User: The target is PqqD, the peptide chaperone of pyrroloquinoline quinone biosynthesis: MHAPRVRTVITPESRPRLGAHVRLQYDDLRGRWAVLAPEKVLWPDDISTDILKRCDGTASLYEIIAALIRDYNAPEDEIGPDVMAFLQQWSDQLLVRCEVEA

The starting binder is a nanobody: QVQLVESGGGLVQAGGSLRLSCAASRRTSSIKIMAWFRQAPGKEREFVAKIKWSDGSTTYGDSVKGRFTISRDKGKNTVYLQMDSLKPEDTAVYYCAASRFDTDDFGTSVGVYWGQGTQVTVSS

In silico complex, binder last:
Amino acid sequence: MHAPRVRTVITPESRPRLGAHVRLQYDDLRGRWAVLAPEKVLWPDDISTDILKRCDGTASLYEIIAALIRDYNAPEDEIGPDVMAFLQQWSDQLLVRCEVEA
Amino acid sequence: QVQLVESGGGLVQAGGSLRLSCAASRRTSSIKIMAWFRQAPGKEREFVAKIKWSDGSTTYGDSVKGRFTISRDKGKNTVYLQMDSLKPEDTAVYYCAASRFDTDDFGTSVGVYWGQGTQVTVSS
Repeated sequence: MHAPRVRTVITPESRPRLGAHVRLQYDDLRGRWAVLAPEKVLWPDDISTDILKRCDGTASLYEIIAALIRDYNAPEDEIGPDVMAFLQQWSDQLLVRCEVEA
Repeated sequence: QVQLVESGGGLVQAGGSLRLSCAASRRTSSIKIMAWFRQAPGKEREFVAKIKWSDGSTTYGDSVKGRFTISRDKGKNTVYLQMDSLKPEDTAVYYCAASRFDTDDFGTSVGVYWGQGTQVTVSS
């Protein structure tokens, strides 16, 4: 049983990646993308899947948001905060992590 | 960002009715779906109903079909849940949710916002 860890705060400079033992995998049987975690399977929608595919530890939130603006017809002033809130929620669940820059 | 405020919860006897309201703090056209979920103690959060903002089309969870009705007032950015023929099994915290995208997966999707919840208690 772990004590609550210090919260990682997601910022535009963050470079997120999937958490330890978390995988994004296409499920051929169901025709959808799944997130496989140690204790659960999650079924993100298309835009959420696209965000998670870009969480490779090298792309910043700036770059992820810019790509989504280009690929989806959504206003920057709404999609930016949406992506940050989404990744913060997933980080809080240990499904996404960020390397802290020293 | 969107803030959601639920109201209308309370204590009611089995067979009774309640109407929940959820007002979105802003507006303007960015919300595509509003929905109700509920969570009873010790259980997973359960989908109750959703309504597409543009055309008013609705979808219901199997456990509430025929008893609950979701509706909207576009002018007030408000969604309602009329709950009739209430049962003790309907006892839960009811959560309003709004999505800026067309999604079925409110728990795993970007652009989803949640209210703080309102308690509904159905006594036998």

Where does it sit?

Expert: Against target helices bearing hydrophobic Ile47, Ile51, Phe86 and Trp90 and acidic Glu78 and Asp82, plus a strand and loop spanning Leu42 to Asp45. Every structure, gain, loss and tie here is computed rather than measured. Numbering is sequential along each chain; residues mentioned from 32 to 95 are the target's, the others the binder's.

User: Binder Asp105, in CDR3, forms a salt bridge with target Arg32. Would you estimate that Asp105Met strengthens, weakens or preserves binding?

Expert: Preserves it, by this estimate. Methionine finds no steady partner, while the binder gains a hydrogen bond to Trp90 and loses one to Asp45. The bridge seems dispensable. The parent, the best design so far, stays unchanged.

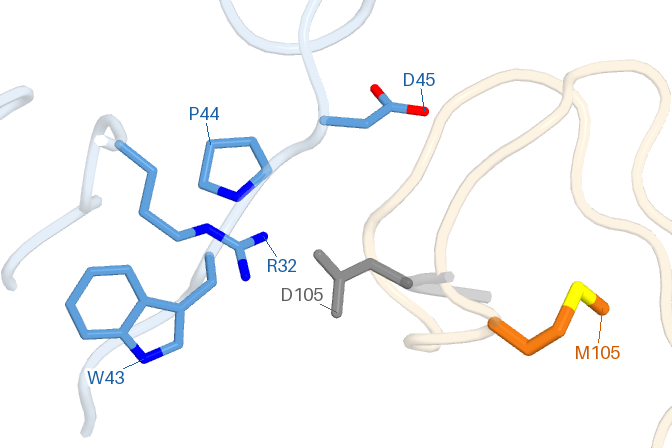
Asp105Met near Arg32 and Asp45, with the old side chain gray, the new orange and target residues blue. Throughout, dashed lines are the polar contacts of just the one model drawn; the text goes by what most predictions agree on, which may be fewer bonds.

User: Binder Arg100 pairs with Glu78 and Asp82, Asp105 pairs with Arg32, and Thr108 touches Leu42. Do Arg100Pro, Asp105Tyr and Thr108Pro together damage the interface?

Expert: Yes, predicted binding suffers. No reliable pose emerges; two prolines may distort CDR3, but no replacement can be singled out.

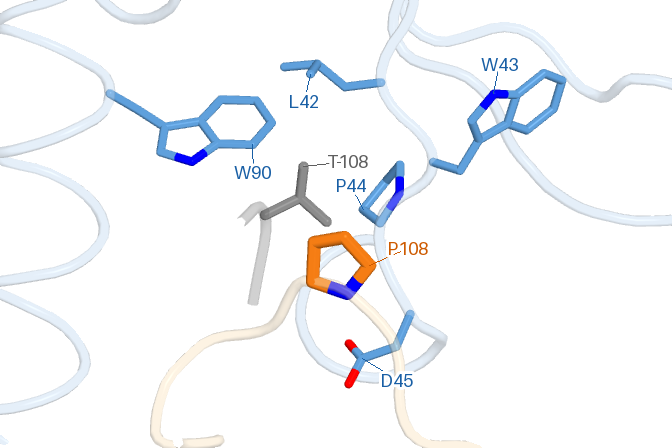
Thr108Pro near target Leu42 and Trp90.

User: Tell me whether Thr108Phe, at that Leu42 contact, binds better or worse than the parent.

Expert: Better, as modelled, so this candidate becomes the parent. Phe108 lies against Leu42, Gln89, Trp90 and Gln93, with a backbone hydrogen bond to Trp90. The ring probably buries more surface.

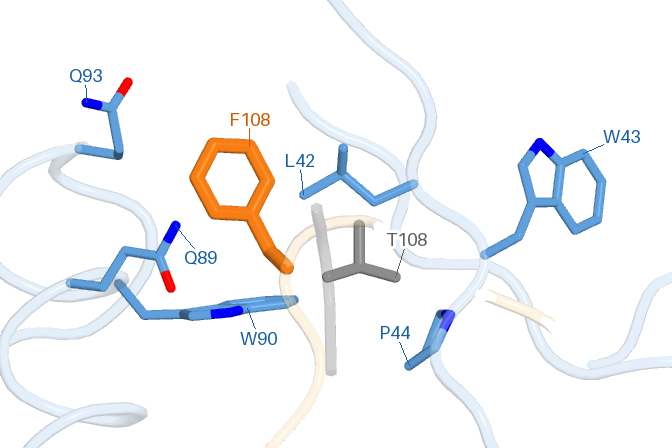
Thr108Phe among target Leu42, Gln89, Trp90 and Gln93.

User: Binder Tyr113 touches and hydrogen-bonds to Asp82. With Tyr113Trp, is binding tightened or loosened?

Expert: Loosened, by the look of the prediction, with no dependable pose. The acid may prefer tyrosine's hydroxyl to a bulkier indole.

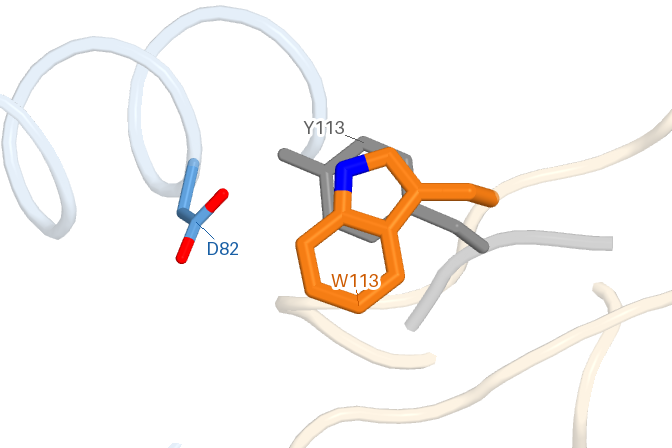
Tyr113Trp beside target Asp82.

User: Binder Gly111 grazes Asp82. Does the nanobody bind better with Gly111Leu?

Expert: No, it is predicted to bind worse. Its placement is uncertain, but leucine may lack room against the helix.

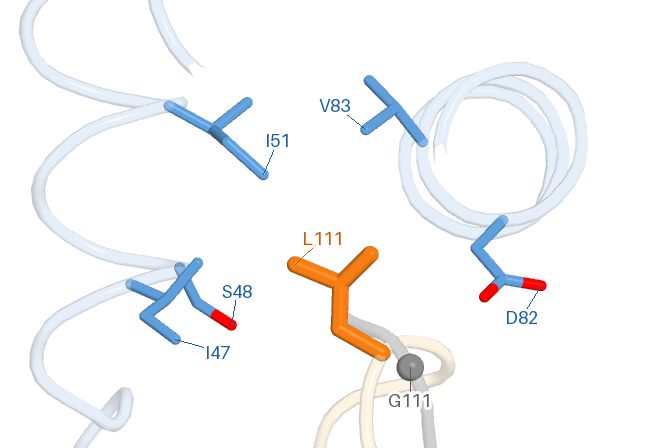
Gly111Leu near target Ile47, Ile51 and Asp82.

User: Binder Gly107 has no steady contact, while Phe108 covers the patch around Trp90. What is your estimate for Gly107Asp with Phe108Asn?

Expert: Predicted binding strengthens, and both carry forward. Asp107 makes a backbone hydrogen bond to Gln89. Asn108 keeps the Leu42 and Trp90 contacts and hydrogen-bonds to Gln93. Polar bonds may compensate for the ring, though neither replacement is isolated.

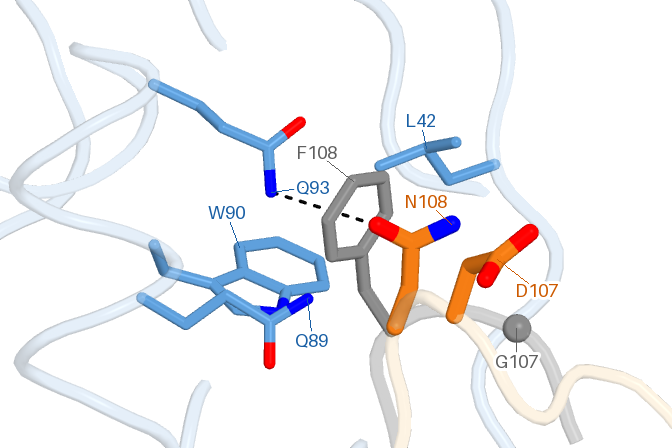
Gly107Asp and Phe108Asn near target Gln89, Trp90 and Gln93.

User: Binder Arg100 still bridges to Glu78 and Asp82. Would Arg100Trp damage the interface?

Expert: Yes, binding is expected to suffer greatly. No trustworthy pose results, perhaps because the acids lose their positive partner with nothing taking over.

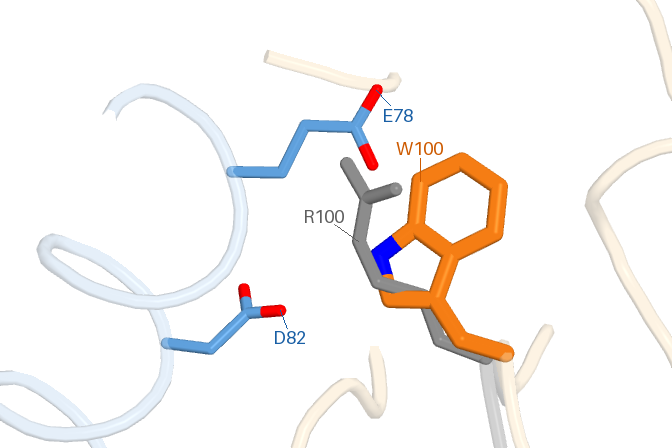
Arg100Trp, overlaid on the earlier pose, near target Glu78 and Asp82.

User: Binder Val110 nestles among Ile47, Ile51, Asp82, Val83 and Phe86, and Gly111 skims Asp82. Is Val110Ile with Gly111Phe better or worse than the parent?

Expert: Far worse in predicted binding, with the pose unresolved. Enlarging both residues may overfill a snug site; isoleucine's own effect is unknown.

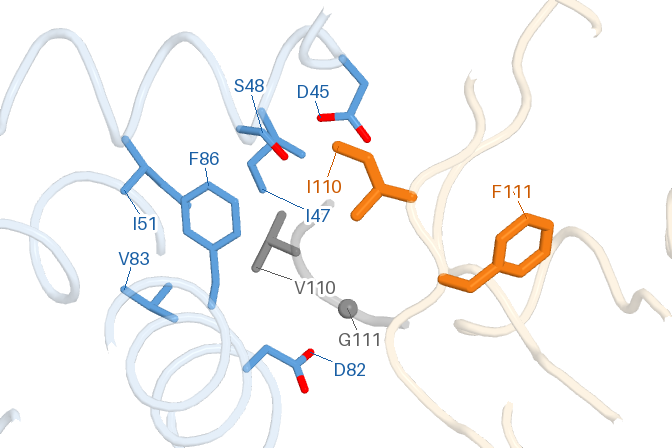
Val110Ile and Gly111Phe, overlaid on the earlier pose, near target Ile51, Asp82 and Phe86.

User: Binder Phe101 rests on Ile47. Does Phe101Val tighten or loosen binding?

Expert: Loosens it sharply, as computed, leaving no convincing pose. In this parent, valine may be too short to reach Ile47.

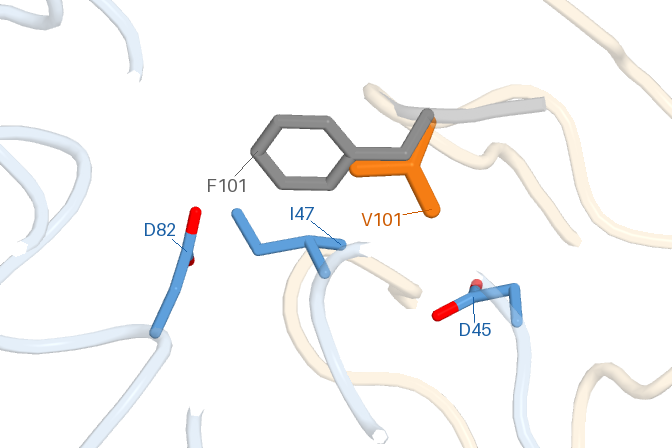
Phe101Val, overlaid on the earlier pose, near target Asp45 and Ile47.

User: Is binding better with Arg100Tyr, replacing the binder's partner for Glu78 and Asp82?

Expert: No, worse by prediction. The pose shifts: Tyr100 touches Pro75 and hydrogen-bonds to Glu78, while backbone bonds to Gln89 and Trp90 disappear. The new contacts apparently cannot repay those losses and the missing salt bridges.

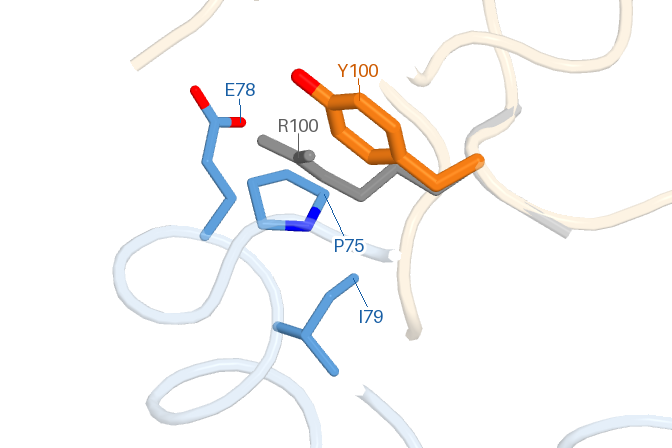
Arg100Tyr near target Pro75 and Glu78, with the old binder overlaid on the new pose.

User: Binder Phe101 touches Ile47, Asp102 brushes Asp45, and Asn108 contacts Leu42, Trp90 and Gln93. Do Phe101Val, Asp102Thr and Asn108Ala together strengthen, weaken or preserve binding?

Expert: Strengthen it, by this estimate, giving a new parent. In a shifted pose, Ala108 fits against Leu42, Trp43 and Pro44 with a backbone hydrogen bond to Ser48, and Asp105 bonds to Trp43's backbone. Val101 only grazes Asp45, and Thr102 has no steady partner. The reseated loop may no longer need Phe101, though credit belongs to the combination.

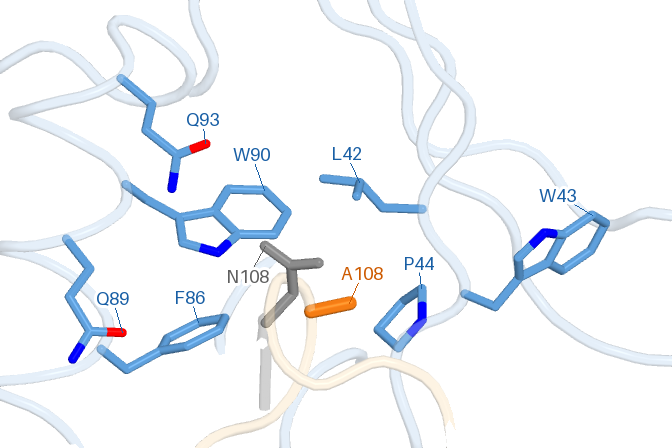
Asn108Ala near target Leu42, Trp43 and Pro44.

User: Binder Ser109 hydrogen-bonds to Asp45. Can you tell me whether Ser109Trp damages the interface?

Expert: Yes, modelled binding suffers badly, and no pose is clear. Tryptophan probably crowds a spot suited to a small hydroxyl.

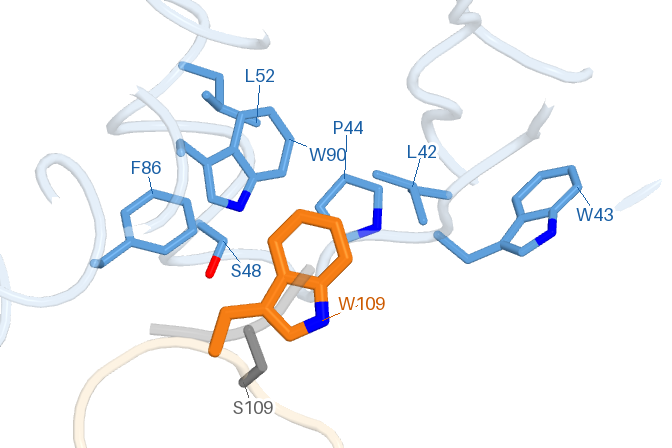
Ser109Trp near target Pro44, Ser48 and Phe86.

User: Binder Asp107 has a backbone bond to Trp90, and Ser109 its bond to Asp45. Do Asp107Asn and Ser109Phe leave binding better or worse?

Expert: Much worse, as predicted. Asn107 keeps its bond, but Phe109 merely leans on Pro44 and Asp45, and Ala108 loses its bond to Ser48. Losing serine's hydroxyl is a plausible cause, though not an isolated one.

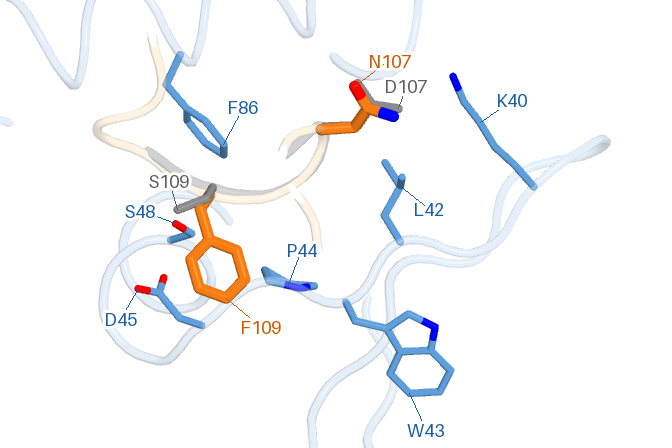
Asp107Asn and Ser109Phe near target Leu42, Pro44 and Asp45.

User: Binder Arg100 pairs with both helix acids, and Asp107 bonds to Trp90. With Arg100Phe and Asp107Tyr, is binding tightened or loosened?

Expert: Loosened, the prediction suggests. The binder shifts, with Phe100 against Pro75 and Glu78 and Tyr107 hardly reaching Asp45. Ala108 leaves Leu42 and Trp43, and Asp105 loses its Trp43 bond, which probably contributes.

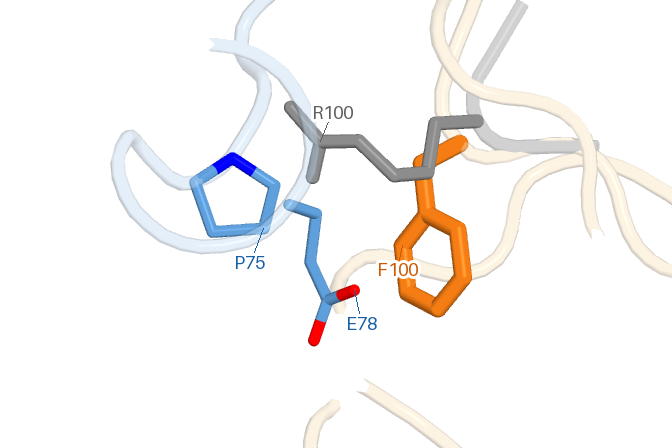
Arg100Phe near target Pro75 and Glu78, with the old binder overlaid on the new pose.

User: Does the current parent, whose Arg100 bridges to Glu78 and Asp82, bind better with Arg100Tyr?

Expert: Yes, better as modelled, and it is kept. Tyr100 makes no steady contact. Instead, the binder's CDR1 engages: Arg27 lies against Glu78 and forms a salt bridge with Asp82, and Thr28 gains a backbone bond to Glu78. This parent's pose may let another arginine take over, which would explain why the same replacement fares differently here.

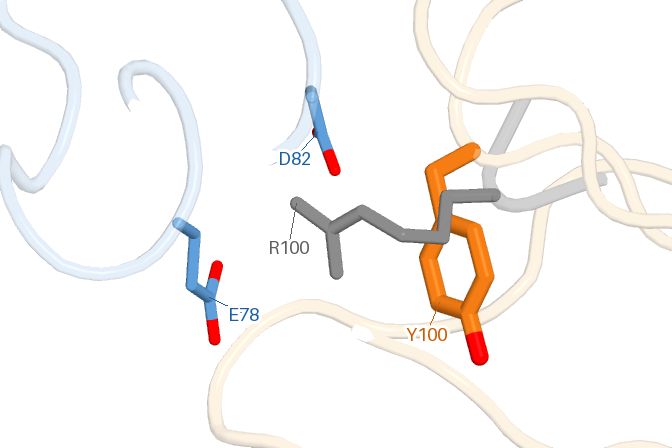
Arg100Tyr near target Glu78 and Asp82.

User: Binder Gly111 still just brushes Asp82. What is your best estimate for Gly111Gln?

Expert: Predicted binding weakens greatly, with no settled pose. A polar side chain fails too, suggesting a need for glycine's size or flexibility.

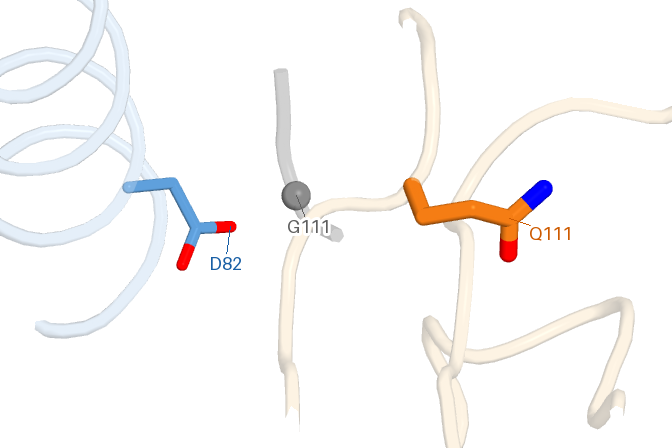
Gly111Gln, overlaid on the earlier pose, beside target Asp82.

User: Binder Ser29 hydrogen-bonds to Glu78, and Ala108 touches Leu42, Trp43 and Pro44. Do Ser29Tyr and Ala108His harm the interface?

Expert: Yes, computed binding suffers severely. Tyr29 reaches Ala74 but keeps only the backbone bond to Glu78. His108 contacts Leu42, Trp90 and Gln93, while Asp105 leaves Trp43 and Asp104 loses a salt bridge with Arg32. Together they may dislodge CDR3 from that edge.

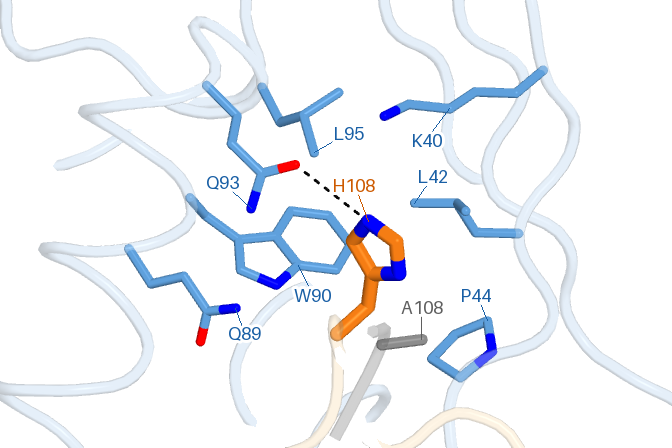
Ala108His near target Leu42, Trp90 and Gln93.

User: Is Gly111Asn, at the binder's glancing contact with Asp82, better or worse than the parent?

Expert: Far worse in expected binding, without a credible pose. Even this modest side chain seems too much.

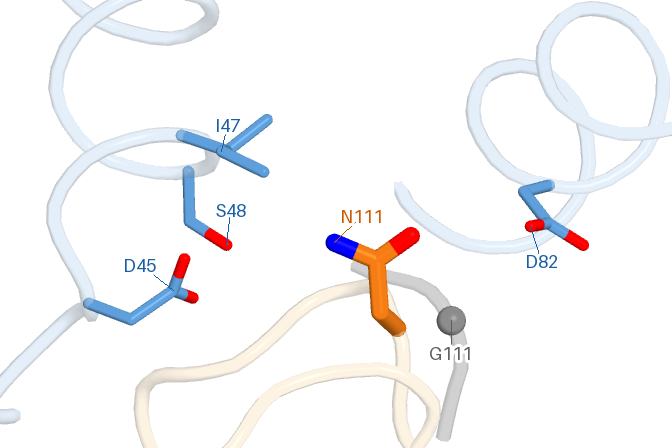
Gly111Asn, overlaid on the earlier pose, near target Ile47 and Asp82.

User: Binder Ser29 bonds to Glu78, Asp107 now skims Leu42 and Trp90, and Ala108 lies along Leu42 to Pro44. Do Ser29Lys, Asp107Ile and Ala108His tighten or loosen binding?

Expert: Loosen it greatly, by prediction. The pose is too uncertain for contacts to explain why.

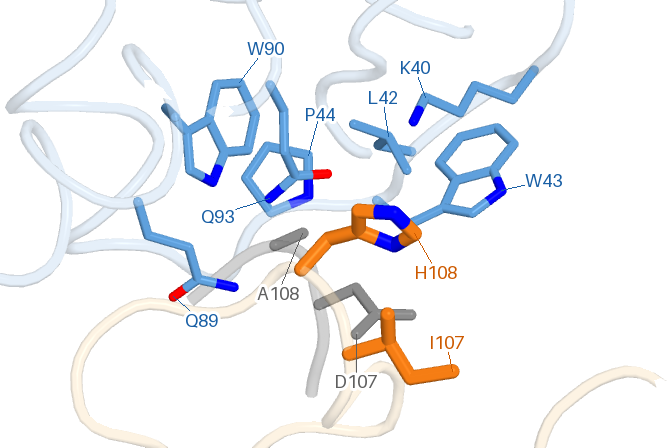
Asp107Ile and Ala108His near target Leu42, Trp43 and Trp90.

User: Which candidate is best overall?

Expert: The one carrying Arg100Tyr, Phe101Val, Asp102Thr, Gly107Asp and Thr108Ala relative to the start: QVQLVESGGGLVQAGGSLRLSCAASRRTSSIKIMAWFRQAPGKEREFVAKIKWSDGSTTYGDSVKGRFTISRDKGKNTVYLQMDSLKPEDTAVYYCAASYVTTDDFDASVGVYWGQGTQVTVSS

It is predicted to bind far better than the starting nanobody, with a confidently modelled interface.

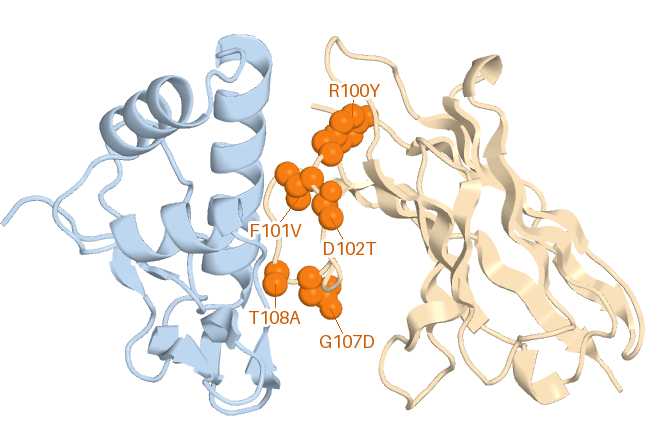
The final complex, with the target pale blue, the binder pale orange and changed side chains as orange spheres.

User: What does this target want from a binder?

Expert: The predictions favor binder Val110 in the hydrophobic pocket of Ile47, Ile51, Val83 and Phe86, flanked by Gly111 and by a small hydroxyl, Ser109, for Asp45. Target Glu78 and Asp82 suit a positive charge and hydrogen-bond donors, supplied by binder Arg27, Thr28, Ser29 and Tyr113. At the other edge, compact Ala108 fits against Leu42 to Pro44, Asp105 bonds to Trp43's backbone, and Asp104 pairs with Arg32.

They disfavor larger residues at binder position 111, aromatics at 109, tryptophan at 113 and the combinations containing His108. Positions 100 and 101 depend on context: removing Phe101 is favored only alongside other loop replacements, and removing Arg100 only where another arginine takes over the target's acids.